Side-chain swaps in a nanobody modelled against a GmrSD domain protein

The target is a GmrSD restriction endonucleases C-terminal domain-containing protein from Lactobacillales.

Target sequence: MTESGVSNSILYVNEFLFSLEKGMDFNLNGNIDIEHIMPQSGLNRENIMSDAGLESQEEFRDYAEKLGNKILLESEINRGIGDAWFRTKRENTITSGHGYIGSKFPIAKSLVNYVNDTWTKTDIEVATEKAAKRIADFIFE

Starting nanobody, numbered sequentially rather than by an antibody scheme: QVQLVESGGGLVQAGGSLRLSCAASGFTSSILVMAWYRQAPGKEREWVAAILPETGSTKYADSVKGRFTISRDNAKNTVYLQMNSLKPEDTAVYYCYVISSSGYWGQGTQVTVSA

Structure prediction before any mutation:
Amino acid sequence: MTESGVSNSILYVNEFLFSLEKGMDFNLNGNIDIEHIMPQSGLNRENIMSDAGLESQEEFRDYAEKLGNKILLESEINRGIGDAWFRTKRENTITSGHGYIGSKFPIAKSLVNYVNDTWTKTDIEVATEKAAKRIADFIFE
Amino acid sequence: QVQLVESGGGLVQAGGSLRLSCAASGFTSSILVMAWYRQAPGKEREWVAAILPETGSTKYADSVKGRFTISRDNAKNTVYLQMNSLKPEDTAVYYCYVISSSGYWGQGTQVTVSA
Repeated sequence: MTESGVSNSILYVNEFLFSLEKGMDFNLNGNIDIEHIMPQSGLNRENIMSDAGLESQEEFRDYAEKLGNKILLESEINRGIGDAWFRTKRENTITSGHGYIGSKFPIAKSLVNYVNDTWTKTDIEVATEKAAKRIADFIFE
Repeated sequence: QVQLVESGGGLVQAGGSLRLSCAASGFTSSILVMAWYRQAPGKEREWVAAILPETGSTKYADSVKGRFTISRDNAKNTVYLQMNSLKPEDTAVYYCYVISSSGYWGQGTQVTVSA
């Protein structure tokens, strides 16, 4: 019953509520990972930080853990995409598995046709606000 | 091992009522969401109602608002769906869905509403 357990719970609820909003089916079968859309580590970290518009390691760590940067993803797909660039993660360009396009999870599927090829500080802020509002509206309605 | 046991389905005339139950057992992690879905023959499965057990917060599909009520008995880990003012278009197999460390579906219970 730690902070990570609480974080996992909120992500599951967010995915469920998003599925209701979009009229999508929501099945949680198989092994599930938490995917950081902006990866928290890896060989591309400095380039990703620059592309996201983040200026310090502290700011980078803070944004990587925001609610809007974390989604559910199949473990097999997550292993395949690793720390790839956002554009690459959406498509099957790295492994035999598919990127977000191959996912059954509502939020990952929605990112396939995201308007921009980059995932920036502003995108994380907007996604965090939307997720927080979605959850708050459900709890307090 | 996780088990979901639905009950309470049956045949009822339009305007009638039924109460569905889904008893959950074998969960080792907290139950985050309990929900009901339904599927009529030849149609896609659709969400009906959901409850967050910790807060008691509920949400309903527009087609059932005011007629259906979802509730939970925390002591029994059981979720209920009280269905009032039933219509022929409510005819479907109703499925219990529970989100915990994964998602779990019941086997379904048939509800048939005759004109």

All structures and effects described here are computed predictions, and none comes from a binding measurement.

Trial 1 swaps Y97S in the nanobody's CDR3, and predicted affinity is much lower. Y97 lies against F26, in a target loop, and hydrogen bonds to that residue's backbone. With serine, the complex can no longer be modelled reliably. So short a side chain probably leaves F26 uncovered, and the starting design remains the parent sequence.

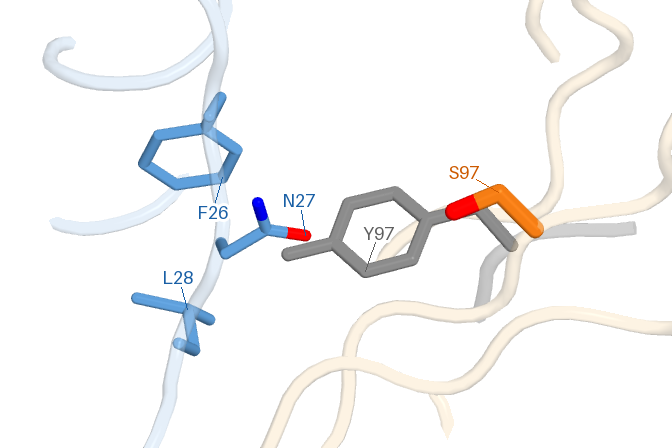
Y97S beside target F26, N27 and L28, with the old side chain gray, the new one orange and the target's residues blue. In every panel, a dashed line is a polar contact in that particular model; the text follows the consensus of the predictions, so the two can differ.

Trial 2, S101H in CDR3, outperforms the parent sequence in silico. The serine makes a backbone hydrogen bond to target Y12, whereas the histidine only grazes target Y12 and I32. These contacts do not explain the gain, but H101 is carried forward.

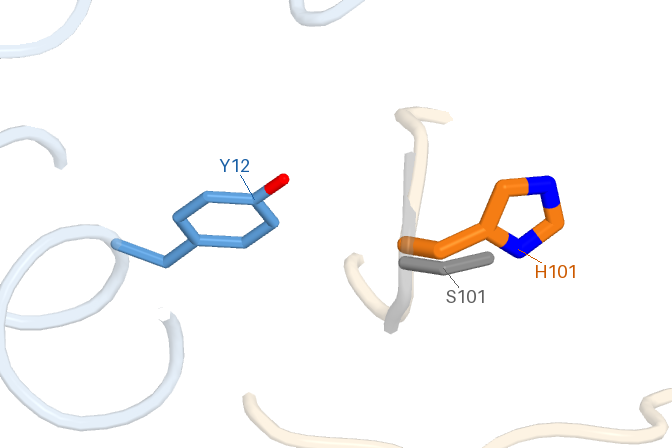
S101H with target Y12.

Trial 3 makes the CDR2 swap K59I, and predicted affinity falls sharply. K59 rests against target L20 and F138, so a hydrophobic replacement looks reasonable, yet isoleucine yields no dependable placement. Lysine may suit this spot because its flexible stem can cover nonpolar groups while its charged tip stays in water.

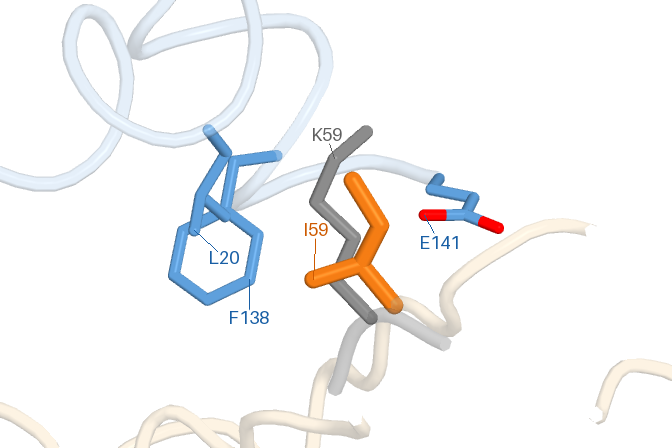
K59I near target L20, F138 and E141.

In trial 4, S29F in CDR1 underperforms by a wide margin in silico. S29 has no consistent contact with the target, and the phenylalanine variant has no trustworthy docked structure. No lost side-chain contact accounts for this, though a large ring might alter how CDR1 folds.

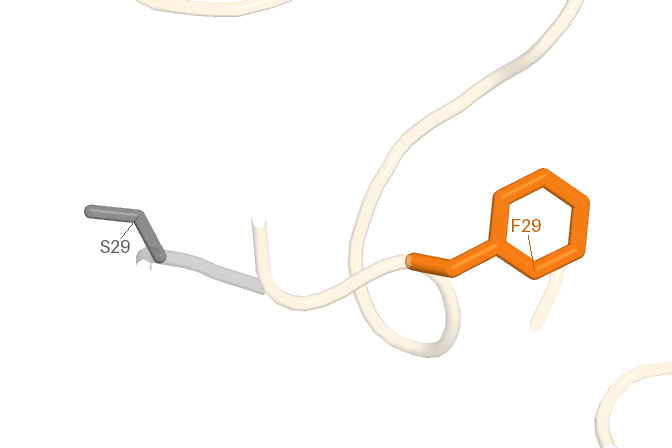
S29F laid onto the parent sequence's pose, with no target residue close enough to draw.

Trial 5 is S57D in CDR2, for which predicted affinity is far lower. S57 sits against target I139 and hydrogen bonds to its backbone, while aspartate leaves the binding mode uncertain. A carboxylate cannot donate a hydrogen bond as a hydroxyl can, and it may also be unwelcome so near the target's acidic C-terminal E141.

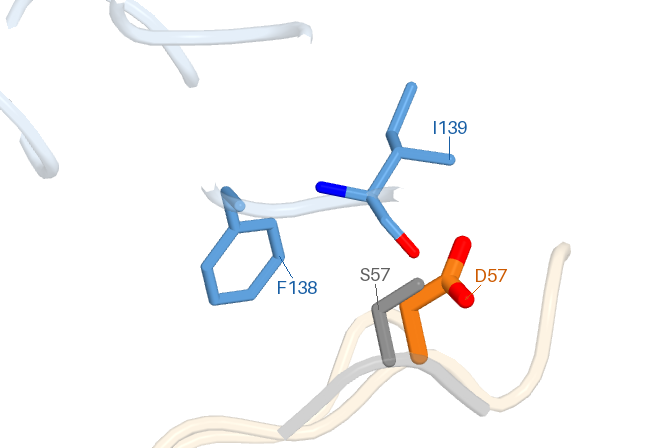
S57D next to target F138 and I139.

With K59F, in trial 6, predicted affinity is much lower. An aromatic ring could in principle take over the lysine's contacts with target L20 and F138, but no credible complex emerges. Like isoleucine, phenylalanine removes both charge and flexibility.

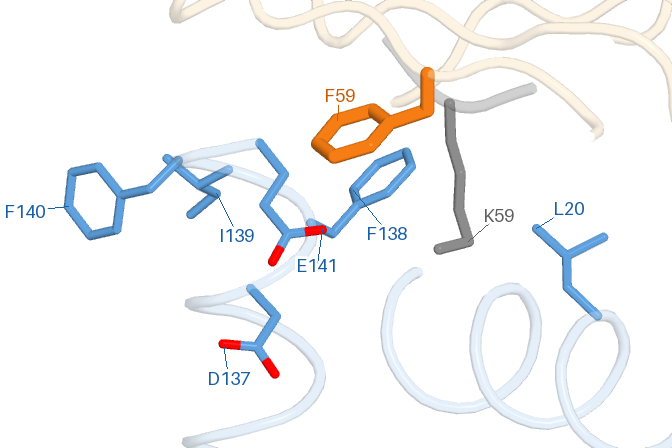
K59F with target L20 and the stretch from D137 to E141.

Trial 7 tests K59L, which substantially underperforms in silico. The lysine's contacts with target L20 and F138 again give way to an unresolved binding mode. Since isoleucine, phenylalanine and leucine all fare alike, the problem is probably less their shape than the loss of a long side chain with a charged end. The lysine shows no salt bridge, however, so this remains an inference.

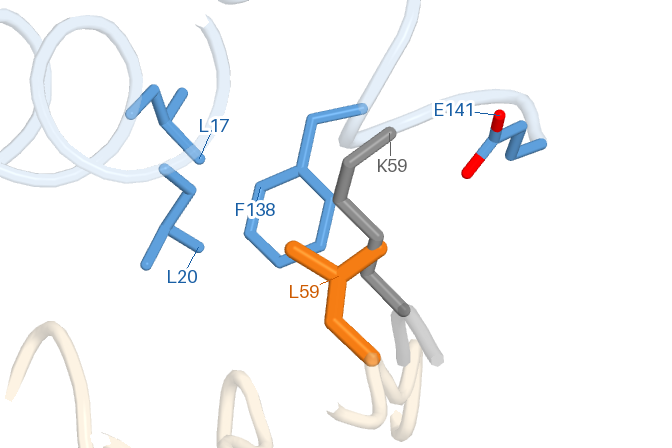
K59L among target L17, L20, F138 and E141.

Trial 8 introduces Y97W in CDR3, and predicted affinity drops steeply. Tyrosine offers target F26 a ring to lean on and a hydrogen bond to its backbone, whereas the tryptophan variant cannot be placed with any certainty. Aromatic character alone is evidently not enough, and the wider indole may not fit.

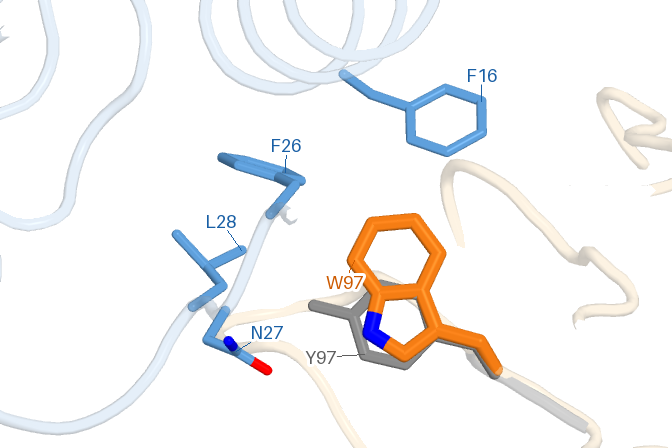
Y97W laid onto the parent sequence's pose, with target F16, F26, N27 and L28.

Trial 9 pairs Y97N with S100W, both in CDR3, and underperforms in silico. N97 gives up the tyrosine's hold on target F26 and finds no lasting partner. W100 merely brushes target S9 and Y12, little more than the serine's glancing contact with Y12. Elsewhere, nanobody L32 leaves target Y12, framework R45 loses its salt bridge to target D25, and nanobody S102 loses its hydrogen bond to the backbone of target L28. Uncovering F26 is a plausible cause, but the two swaps cannot be separated.

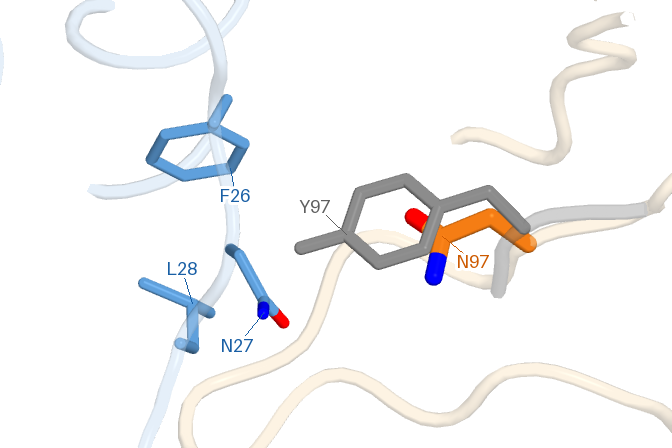
Y97N beside target F26, N27 and L28.

Predicted affinity is lower for S102F, the CDR3 swap in trial 10. The serine's hydrogen bond to the backbone of target L28 is replaced by only faint contact with target L28 and G30, and nanobody K59 slips off target L20. The ring seems to bury too little surface to repay the lost polar interaction.

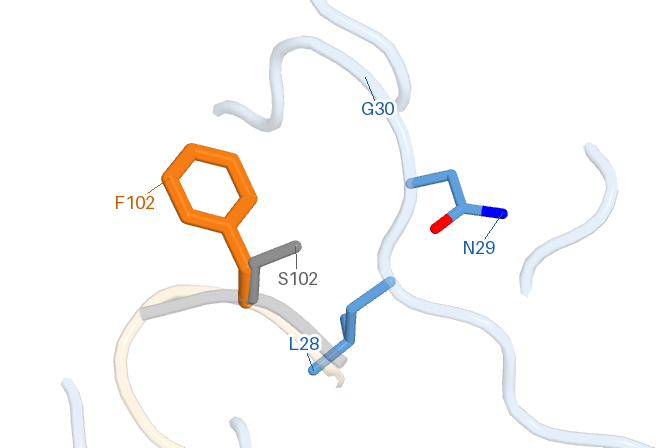
S102F near target L28, N29 and G30.

Trial 11 swaps L52W in CDR2, and predicted affinity is higher. In the parent sequence the leucine rests on target F138, while tryptophan spans V13, F138 and I139, a hydrophobic patch on the target's helices that plausibly suits a broad ring. The nanobody also shifts. Its L32 and V33 gain target V13, and framework Y37 meets target F16. In exchange, L32 leaves target Y12, Y97 loses its hydrogen bond to target F26, and I99 moves off that same phenylalanine. W52 joins H101 in the parent sequence.

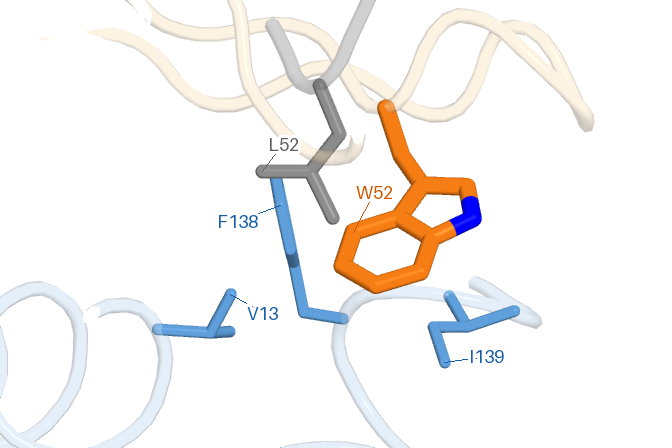
L52W with target V13, F138 and I139.

Trial 12 combines A35W in CDR1 with S57H in CDR2, and predicted affinity is far lower. A35 sits against target F16, and S57 now hydrogen bonds to the backbone of target F138 and I139 while touching E141. The double variant settles into no reliable arrangement. Tryptophan could crowd F16, and histidine could spoil the serine's close approach to the backbone, so either or both may be responsible.

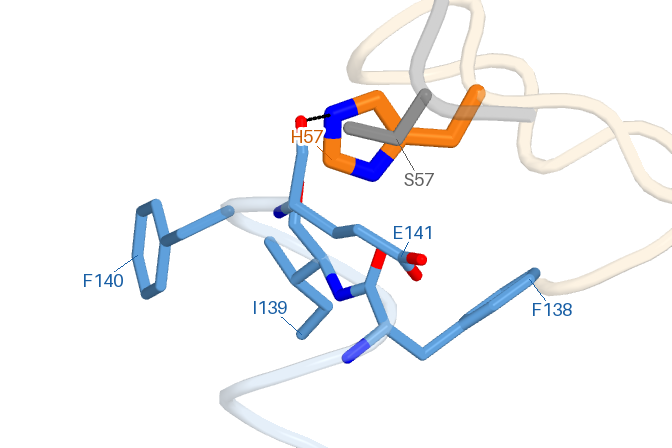
S57H alongside target F138, I139, F140 and E141.

In trial 13, the CDR3 swap S102P underperforms in silico. In the shifted pose S102 lies against target Y12, and proline does too, so the contacts offer no explanation. Proline may constrain the loop unfavorably, and like phenylalanine it lacks the serine's hydroxyl.

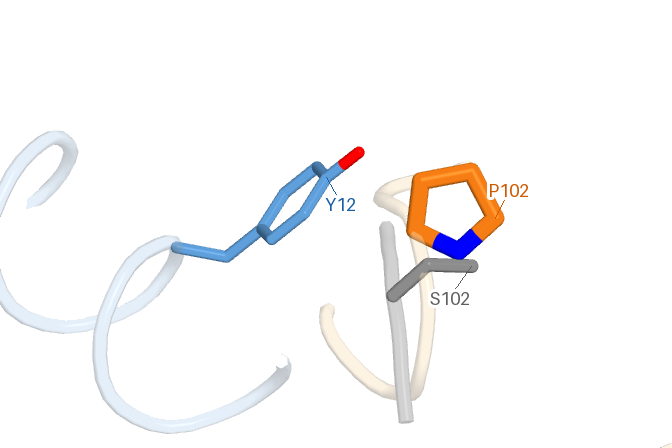
S102P with target Y12.

Trial 14 brings together P53V in CDR2 and Y97M in CDR3, and the pair outperforms the parent sequence in silico. Neither proline nor valine at 53 keeps up any contact with the target. Y97, its hydrogen bond already gone, touches target F26, whereas methionine reaches both F16 and F26. Nanobody V33 trades target V13 for F138, I99 regains target F26, and R45 lies against target D25. A flexible hydrophobic chain may fill the space by the phenylalanines better than the small polar or bulky residues tried earlier. Valine could also be changing CDR2, so neither swap gets sole credit, and both are carried forward.

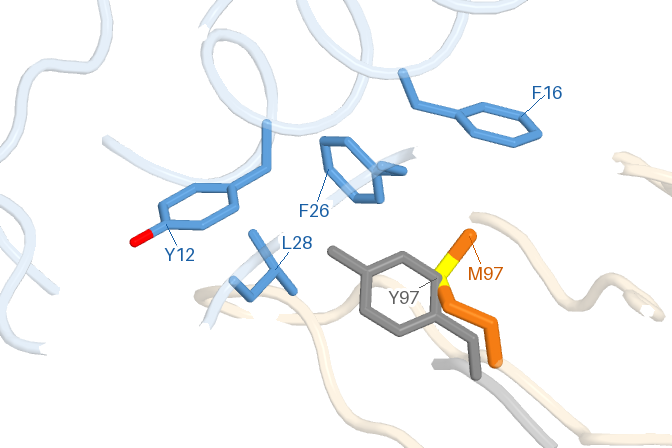
Y97M among target Y12, F16, F26 and L28.

Trial 15 makes S100T and Y104S in CDR3, and predicted affinity is essentially unchanged. Before and after, nanobody position 100 only skims target S9, and position 104 only skims target L28. Nanobody T55 eases off target I139, and I99 off target F26, without evident cost. Both swapped positions appear peripheral, and the parent sequence stays as it is.

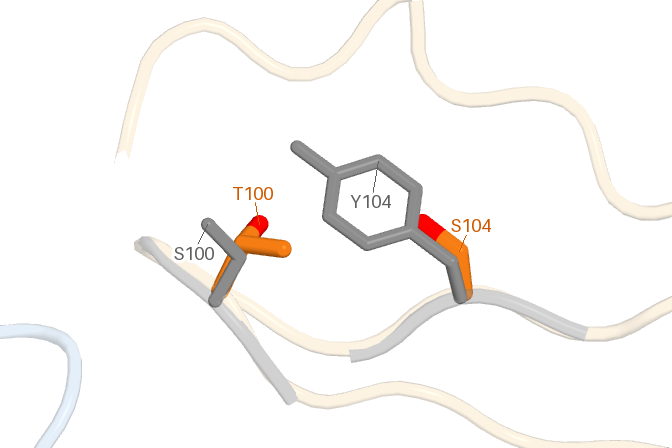
S100T and Y104S, with no target residue near enough to be shown.

Trial 16, T55V in CDR2, performs on a par with the parent sequence in silico. Threonine lies against target I139 and hydrogen bonds to its backbone, while the similarly shaped valine keeps only a light touch. That hydrogen bond apparently contributes little, perhaps because water can replace it. The swap is not kept.

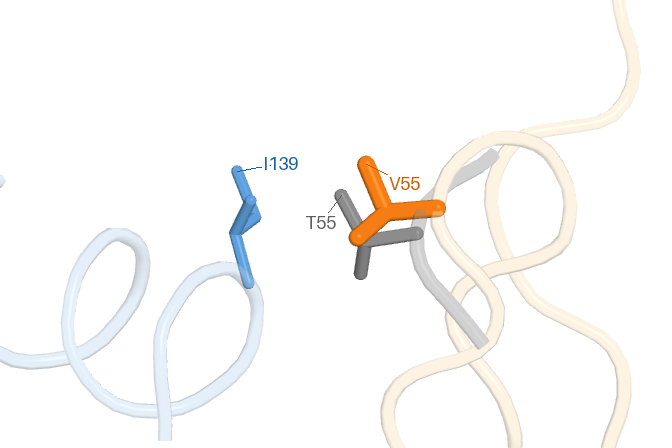
T55V next to target I139.

Trial 17 swaps V33Y in CDR1, and predicted affinity is much lower. V33 nestles against target F16 and F138, and with tyrosine no convincing complex is obtained. The likeliest reading is that a space suited to valine has no room for a phenol ring.

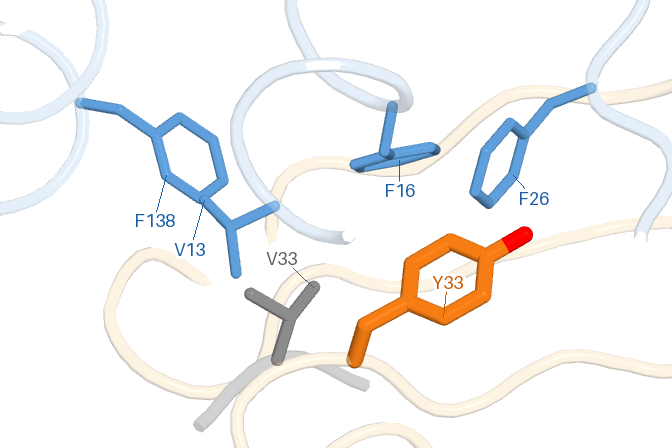
V33Y with target V13, F16, F26 and F138.

The best design overall is the one from trial 14. It carries L52W, P53V, Y97M and S101H, far outperforms the starting nanobody in silico, and has a confidently predicted interface.

Its sequence: QVQLVESGGGLVQAGGSLRLSCAASGFTSSILVMAWYRQAPGKEREWVAAIWVETGSTKYADSVKGRFTISRDNAKNTVYLQMNSLKPEDTAVYYCMVISHSGYWGQGTQVTVSA

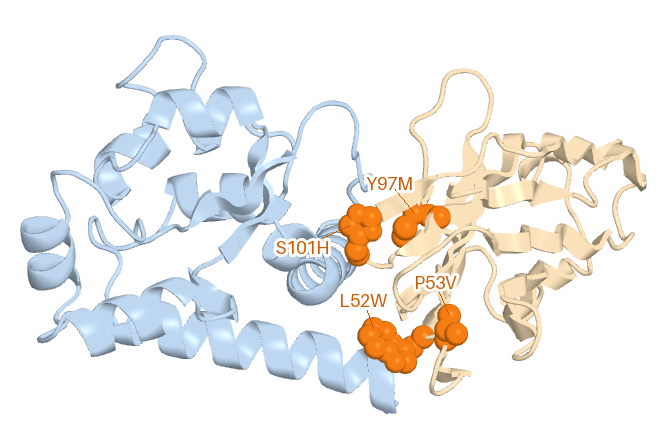
The whole final complex, with the target pale blue, the nanobody pale orange and the side chains that differ from the start as orange spheres.

The predictions favor a binder that covers the target's hydrophobic helical surface, centered on F16, together with F26 in the adjoining loop. Nanobody V33, A35, Y37, W47, A50, M97 and I99 surround target F16, and compact side chains look safest at 33 and probably 35. Position 52 favors a broad aromatic across target V13, F138 and I139. Position 97 appears to suit a medium-length, flexible hydrophobe reaching target F16 and F26, although methionine was tested only together with V53. Nanobody L32 covers target S9 and V13, and W105 covers target F26 and L28.

Around that core, the models favor keeping polar residues: S57 at the backbone of target I139, K59 over target F138, S102 by target Y12, and R45 in its salt bridge with target D25. Histidine is preferred to serine at 101, where it ends up against target G5, while nanobody positions 55, 100 and 104 tolerate the swaps tried. The predictions argue against hydrophobic replacements for K59, aspartate at 57, phenylalanine or proline at 102, large rings at 29 and 33, and either serine or tryptophan at 97.